# Nanobody mutations against a bacterial carrier domain-containing protein

The target is a bacterial carrier domain-containing protein.

Target sequence: MNREEVLKQLQSIFRDILKKDNVCIDESSTSKDVDGWDSLTHMQIIAQIEKHFGVRFNFREVIKFKNVGDLCSALLTKME

Starting nanobody, numbered sequentially along the chain: EVQLVESGGGLVQPGGSLRLSCAASGVTGDILIMGWFRQAPGKGREFVATHWIPFGEARTNYADSVKGRFTISRDNAGNSVYLQMNSLRAEDTAVYYCLFRIPVDDTSYDGRNYWGQGTQVTVSS

All structures and changes in binding described here are predictions, not measurements.

## Round 1: L32T

The predicted outcome of L32T for engagement of the target is essentially no change. In CDR1, leucine and threonine both rest against the target's F59, so the smaller side chain seems sufficient. New contacts elsewhere, including one between binder W52 and target W37, bring no net benefit. The starting design remains the parent, the best design so far.

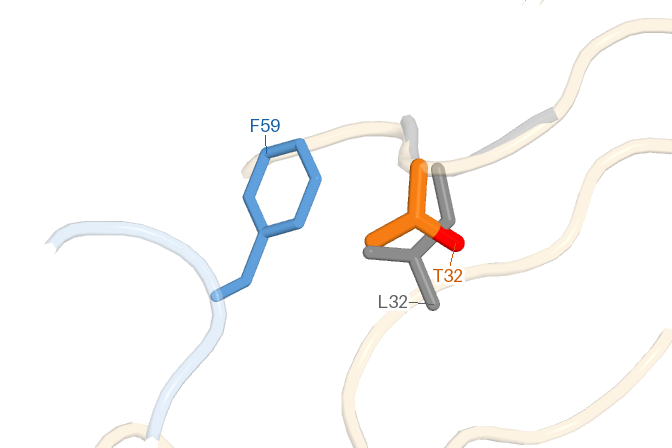
L32T beside target F59, with the old side chain in gray, the new one in orange and target residues in blue. In every panel, a dashed line is a polar contact in that particular model; the text counts only contacts that most of the models share.

## Round 2: W52H and I53W

What W52H and I53W do to predicted binding is weaken it sharply. In the parent's CDR2, W52 lies across target S31, D38, S39 and H42, while I53 meets target I63. The variant cannot be placed reliably. Shrinking one side chain and enlarging its neighbour may spoil the loop's fit, but I cannot separate the two effects.

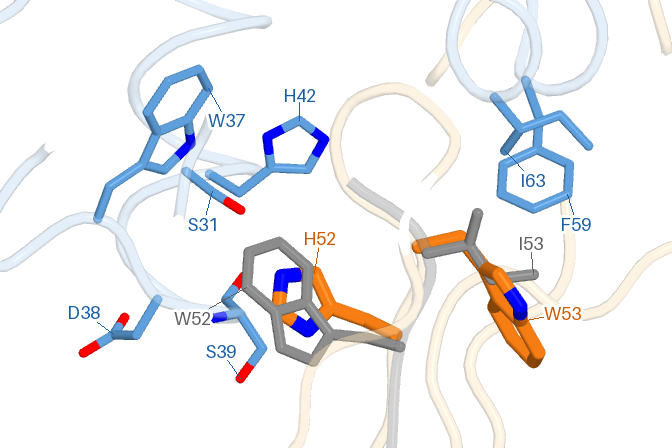
W52H and I53W with target S31, W37, D38, S39, H42, F59 and I63.

## Round 3: P54K

Following P54K, modelled binding is greatly reduced. The CDR2 proline sits against target S31, and the lysine variant has no dependable binding geometry. Proline is compact and restricts the backbone, so a long, charged replacement could both crowd the site and loosen the loop.

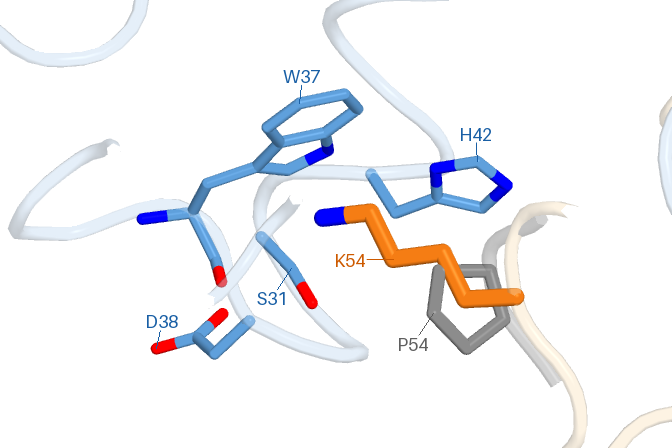
P54K with target S31, W37, D38 and H42.

## Round 4: R101F

The prediction is that R101F weakens binding. The CDR3 arginine only grazes target M43, whereas phenylalanine lies properly against it, and binder W52 picks up target W37. An aromatic ring beside methionine is usually favorable, so these contacts do not explain the loss. The parent keeps its arginine.

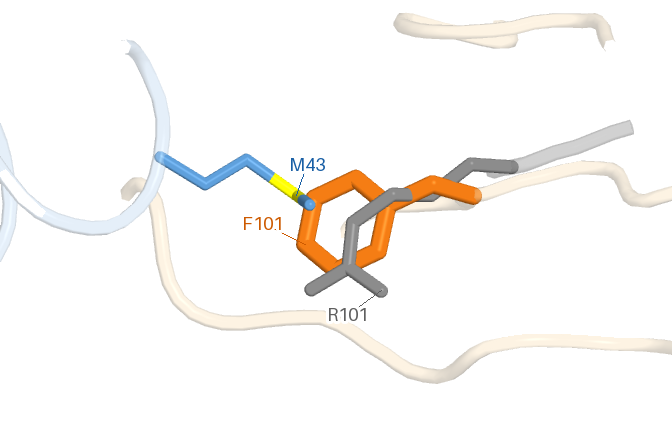
R101F beside target M43.

## Round 5: W52M

The computed outcome of W52M is a large loss of binding. Tryptophan's contacts with target S31, D38, S39 and H42 give way to an uncertain pose. With this mutation made alone, the loss can be traced to position 52. Methionine is hydrophobic, but presumably cannot replace the broad, rigid face of an indole.

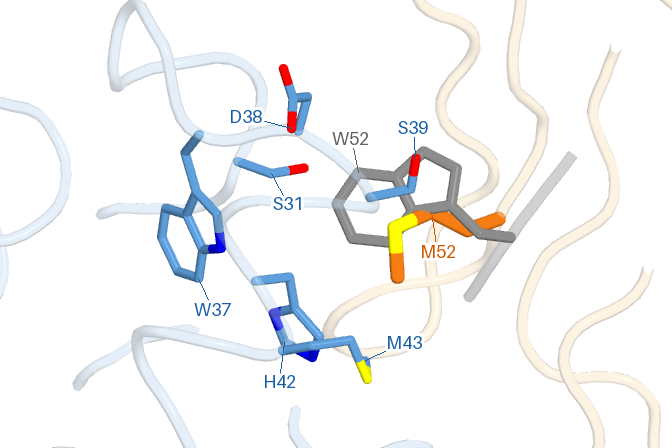
W52M with target S31, W37, D38, S39, H42 and M43.

## Round 6: F55V

What F55V does in the prediction is weaken binding severely. F55, in CDR2, nestles among target W37, H42, V62, the F65–N67 loop, V68 and L71. The valine variant finds no convincing placement. I read this as a largely hydrophobic pocket that a short, branched side chain cannot fill.

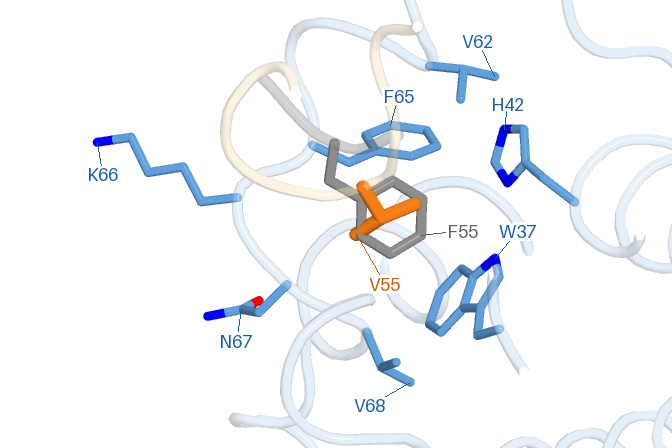
F55V with target W37, H42, V62, F65, K66, N67 and V68.

## Round 7: T50S and I53G

Following T50S and I53G, predicted binding falls steeply. The parent's CDR2 uses T50 to hydrogen-bond to target S39 and I53 to touch target I63; the variant's contacts are uncertain. Serine keeps a hydroxyl, while glycine removes a side chain and frees the backbone. That makes I53G my suspect, though the pair cannot establish it.

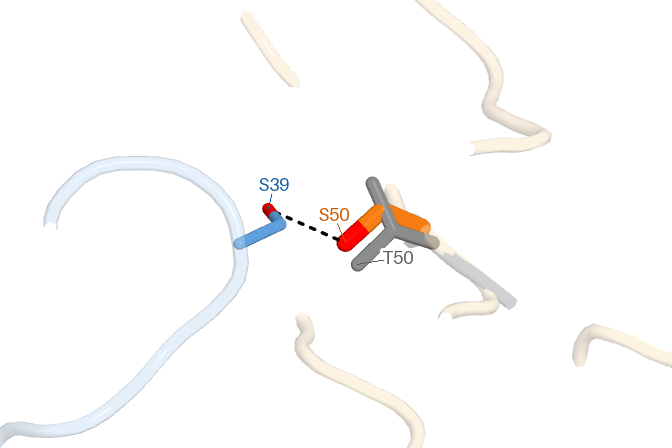
T50S beside target S39.

## Round 8: S108Y

S108Y is expected to weaken binding. The CDR3 serine just brushes the target from R56 to F59, and with tyrosine the complex is no longer well defined. A light contact need not mean spare room: the ring may disturb neighbouring binder Y109, whose backbone hydrogen-bonds to target F57.

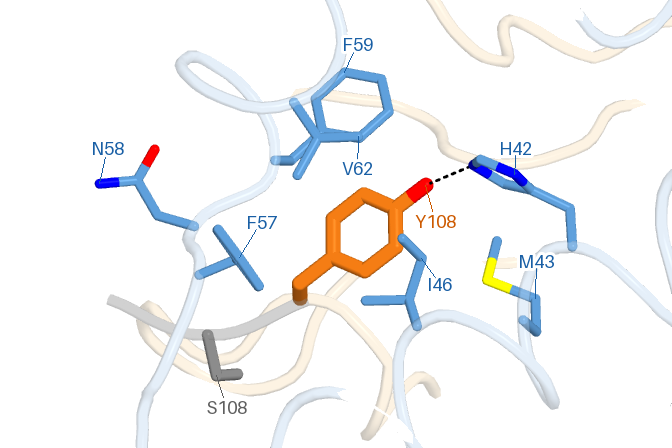
S108Y with target H42, M43, I46, F57, N58, F59 and V62.

## Round 9: R59K and Y109F

The modelled outcome of R59K and Y109F is a loss of binding. In CDR2, R59 hydrogen-bonds to target S31, including its backbone, and leans on target K32. In CDR3, Y109 hydrogen-bonds to target H42 and lies among M43, I46, N58, F59 and V62.

The variant's pose is unreliable. Both mutations look conservative, yet they remove a guanidinium and a hydroxyl, so either could cost hydrogen bonding.

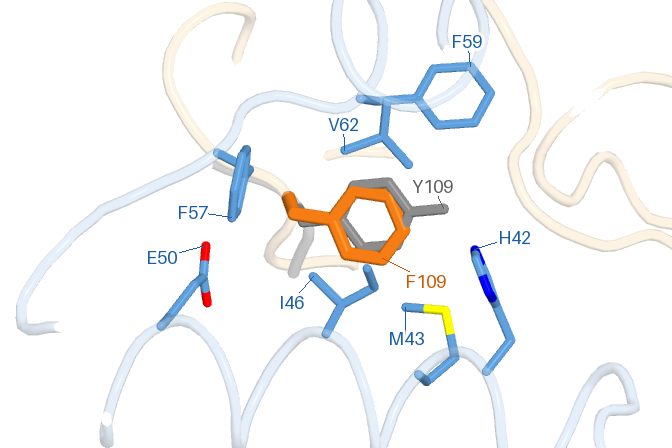
Y109F with target H42, M43, I46, E50, F57, F59 and V62.

## Round 10: F55G

What F55G does to computed binding is weaken it drastically. Glycine leaves nothing to occupy the pocket lined by target W37, V62 and V68, and no trustworthy pose emerges. Together with valine, this suggests that the site needs a large hydrophobic side chain. The starting design is still the parent.

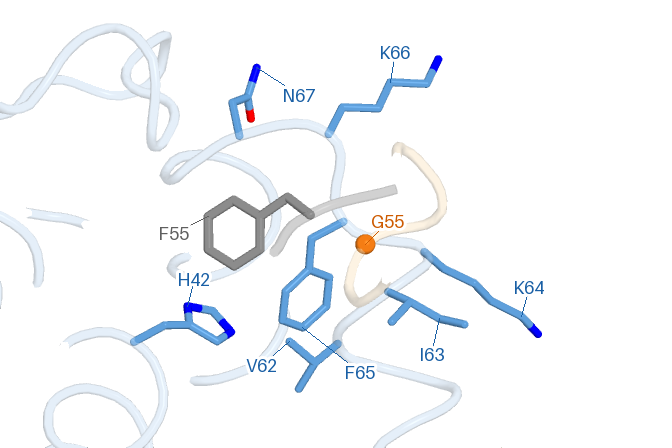
F55G laid onto the earlier design's pose, with target H42 and V62 through N67.

## Round 11: G56M

Following G56M, predicted binding is enhanced. The CDR2 glycine offers only a backbone hydrogen bond to target I63. Methionine keeps it, adds another to the backbone of target F65, and settles against K64, F65 and K66, although binder F55 loses touch with target H42.

The gain probably comes from covering more of the target, where lysine stems can offer nonpolar surface, and from firmer backbone pairing. G56M is carried forward in the new parent.

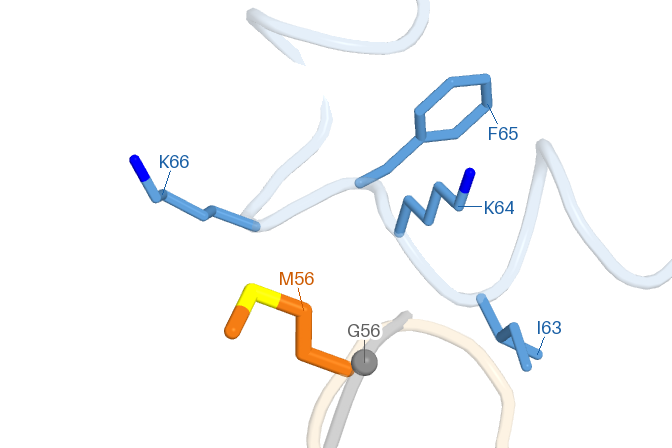
G56M with target I63, K64, F65 and K66.

## Round 12: Y109K

The prediction is that Y109K greatly weakens binding. Tyrosine pairs a hydrogen bond to target H42 with ring contacts to M43, I46, F59 and V62, while the lysine variant cannot be positioned with confidence. Losing the ring and putting a charge into this mostly nonpolar patch are both plausible causes.

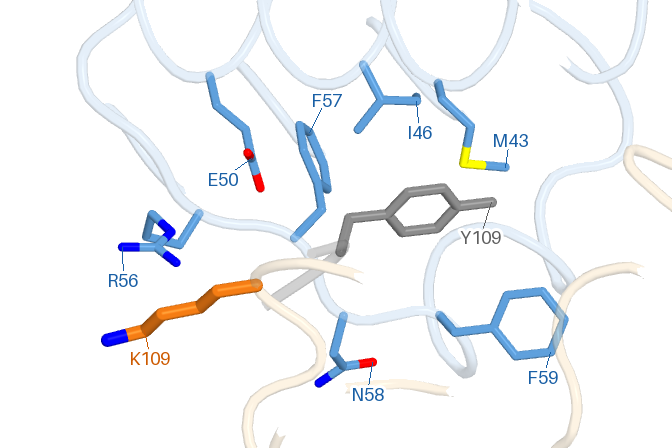
Y109K laid onto the earlier design's pose, with target M43, I46, E50 and R56 through F59.

## Round 13: W52N

The predicted outcome of W52N is a heavy loss of binding. In this parent, W52 covers target W37, D38, S39 and H42; with asparagine, the binding mode is unresolved. A small amide might seem suited to these partly polar surroundings, but the tryptophan's area and shape appear to matter more.

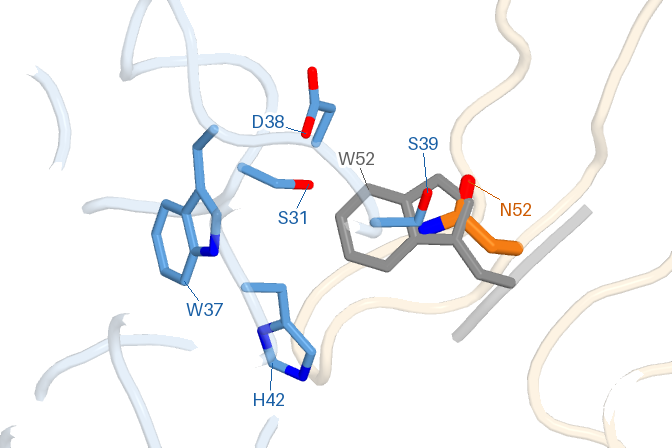
W52N with target S31, W37, D38, S39 and H42.

## Round 14: L32Q

What L32Q does to modelled binding is strengthen it. Glutamine touches target F59 just as leucine does, and P103 in the binder's CDR3 regains a contact with that ring. Since threonine also meets F59 and makes little difference, neither that contact nor polarity alone explains the gain. Glutamine may let the loops settle better around the ring. L32Q joins G56M in the parent.

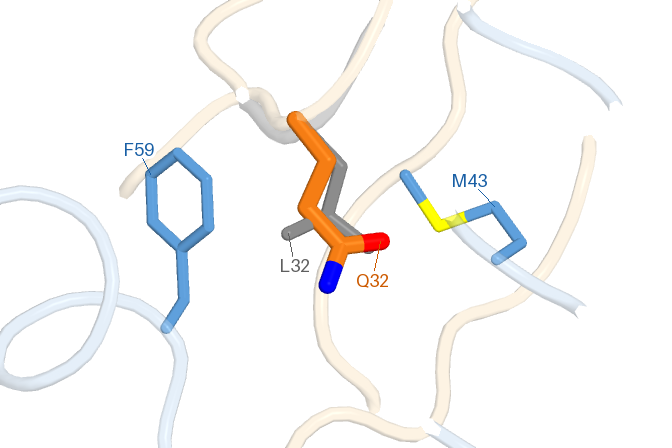
L32Q with target M43 and F59.

## Round 15: T50I and D106P

Following T50I and D106P, computed binding is enhanced. Position 50 gives up its hydrogen bond to target S39, and position 106 in CDR3 loses the backbone hydrogen bond to target N58 that it makes in this parent. Both new residues only skim their former partners, while binder P54 gains a contact with target H42.

These contacts hardly account for an improvement. Proline may stiffen CDR3, or isoleucine may support CDR2, but neither can be credited separately. Both are carried forward.

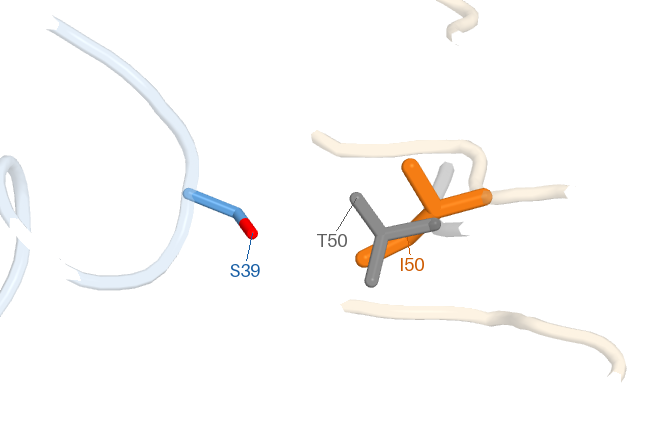
T50I beside target S39.

## Round 16: W52S

W52S is expected to weaken binding considerably. The parent's tryptophan spans target D38, S39 and H42, and the serine variant yields no credible complex. Serine covers very little surface, so this fits the reading from methionine and asparagine that the position depends on a large, flat side chain.

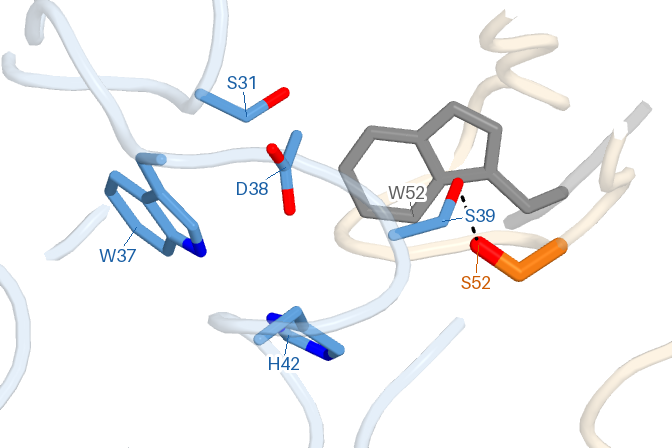
W52S with target S31, W37, D38, S39 and H42.

## Round 17: P54L

The modelled outcome of P54L is a large loss of binding. Proline here touches target S31 and H42, and its backbone hydrogen-bonds to H42. Leucine keeps both neighbours and adds W37, but loses the hydrogen bond.

Binder E57 draws against target K32, yet I53 leaves target F59 and binder R59 loses its bond to the target's S31 backbone. As with lysine, I suspect that replacing proline disturbs the shape of CDR2.

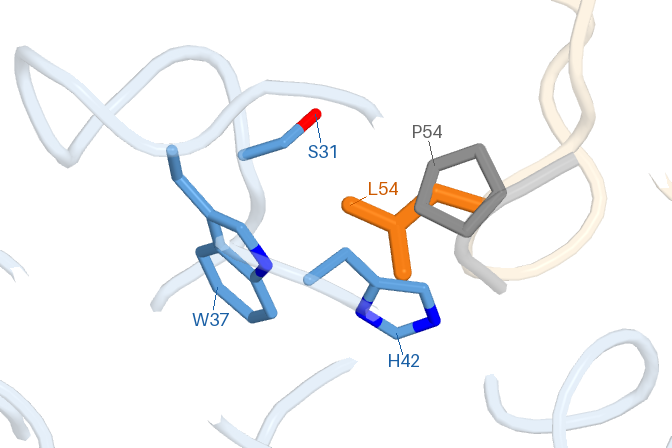
P54L with target S31, W37 and H42.

## Round 18: R101G

What R101G does to predicted binding is weaken it sharply. Arginine makes only glancing contact with target M43, yet the glycine variant has no reliable pose. So slight a contact does not explain the result. Since phenylalanine also fares worse, arginine may be helping to organize CDR3. The parent stands.

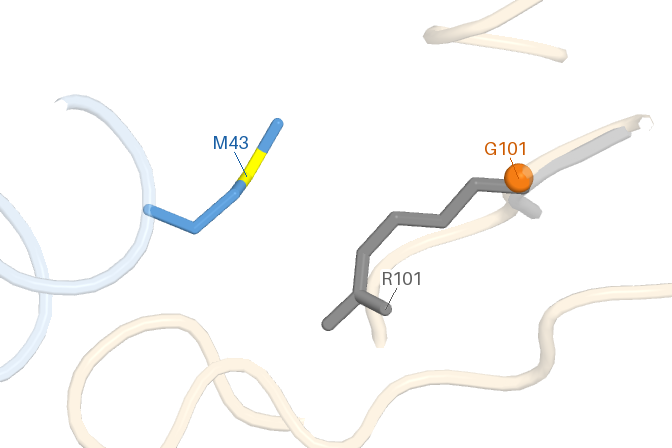
R101G laid onto the earlier design's pose, beside target M43.

## The final design

The best design is the parent from round 15, carrying L32Q, T50I, G56M and D106P. It is predicted to bind far better than the starting nanobody, and its interface is modelled with confidence.

Final sequence: EVQLVESGGGLVQPGGSLRLSCAASGVTGDIQIMGWFRQAPGKGREFVAIHWIPFMEARTNYADSVKGRFTISRDNAGNSVYLQMNSLRAEDTAVYYCLFRIPVDPTSYDGRNYWGQGTQVTVSS

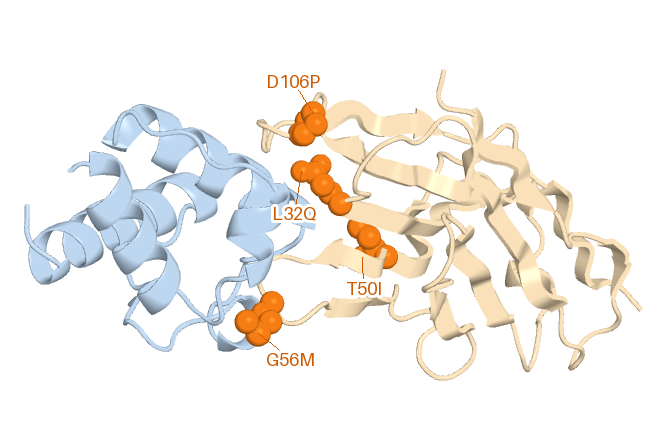
The final complex, with the target in pale blue, the binder in pale orange and side chains that differ from the start as orange spheres.

## What this target wants from a binder

The predictions favor large aromatic side chains at binder positions 52, 55 and 109. W52 covers target D38, S39 and H42, F55 fills the pocket by W37, V62 and V68, and Y109 lies on the M43, I46 and F59 patch while hydrogen-bonding to H42. They also favor proline at 54 and arginine at 101, both probably for loop shape.

Around this core, they favor methionine at 56 along the target's K64–K66 stretch, glutamine at 32 beside target F59, and I50 with P106, supported only as a pair. The final model keeps binder I53 against target F59 and I63, binder R59 bonded to target S31, and salt bridges from binder D30 and E57 to target R60 and K32, respectively. None of these is tested alone.

The predictions argue against shrinking the aromatic anchors, putting lysine at 54 or 109, or placing a bulky ring at 108. They also caution against judging by contacts alone: R101F and P54L each add contact and fare worse, while T50I with D106P gives up hydrogen bonds and fares better.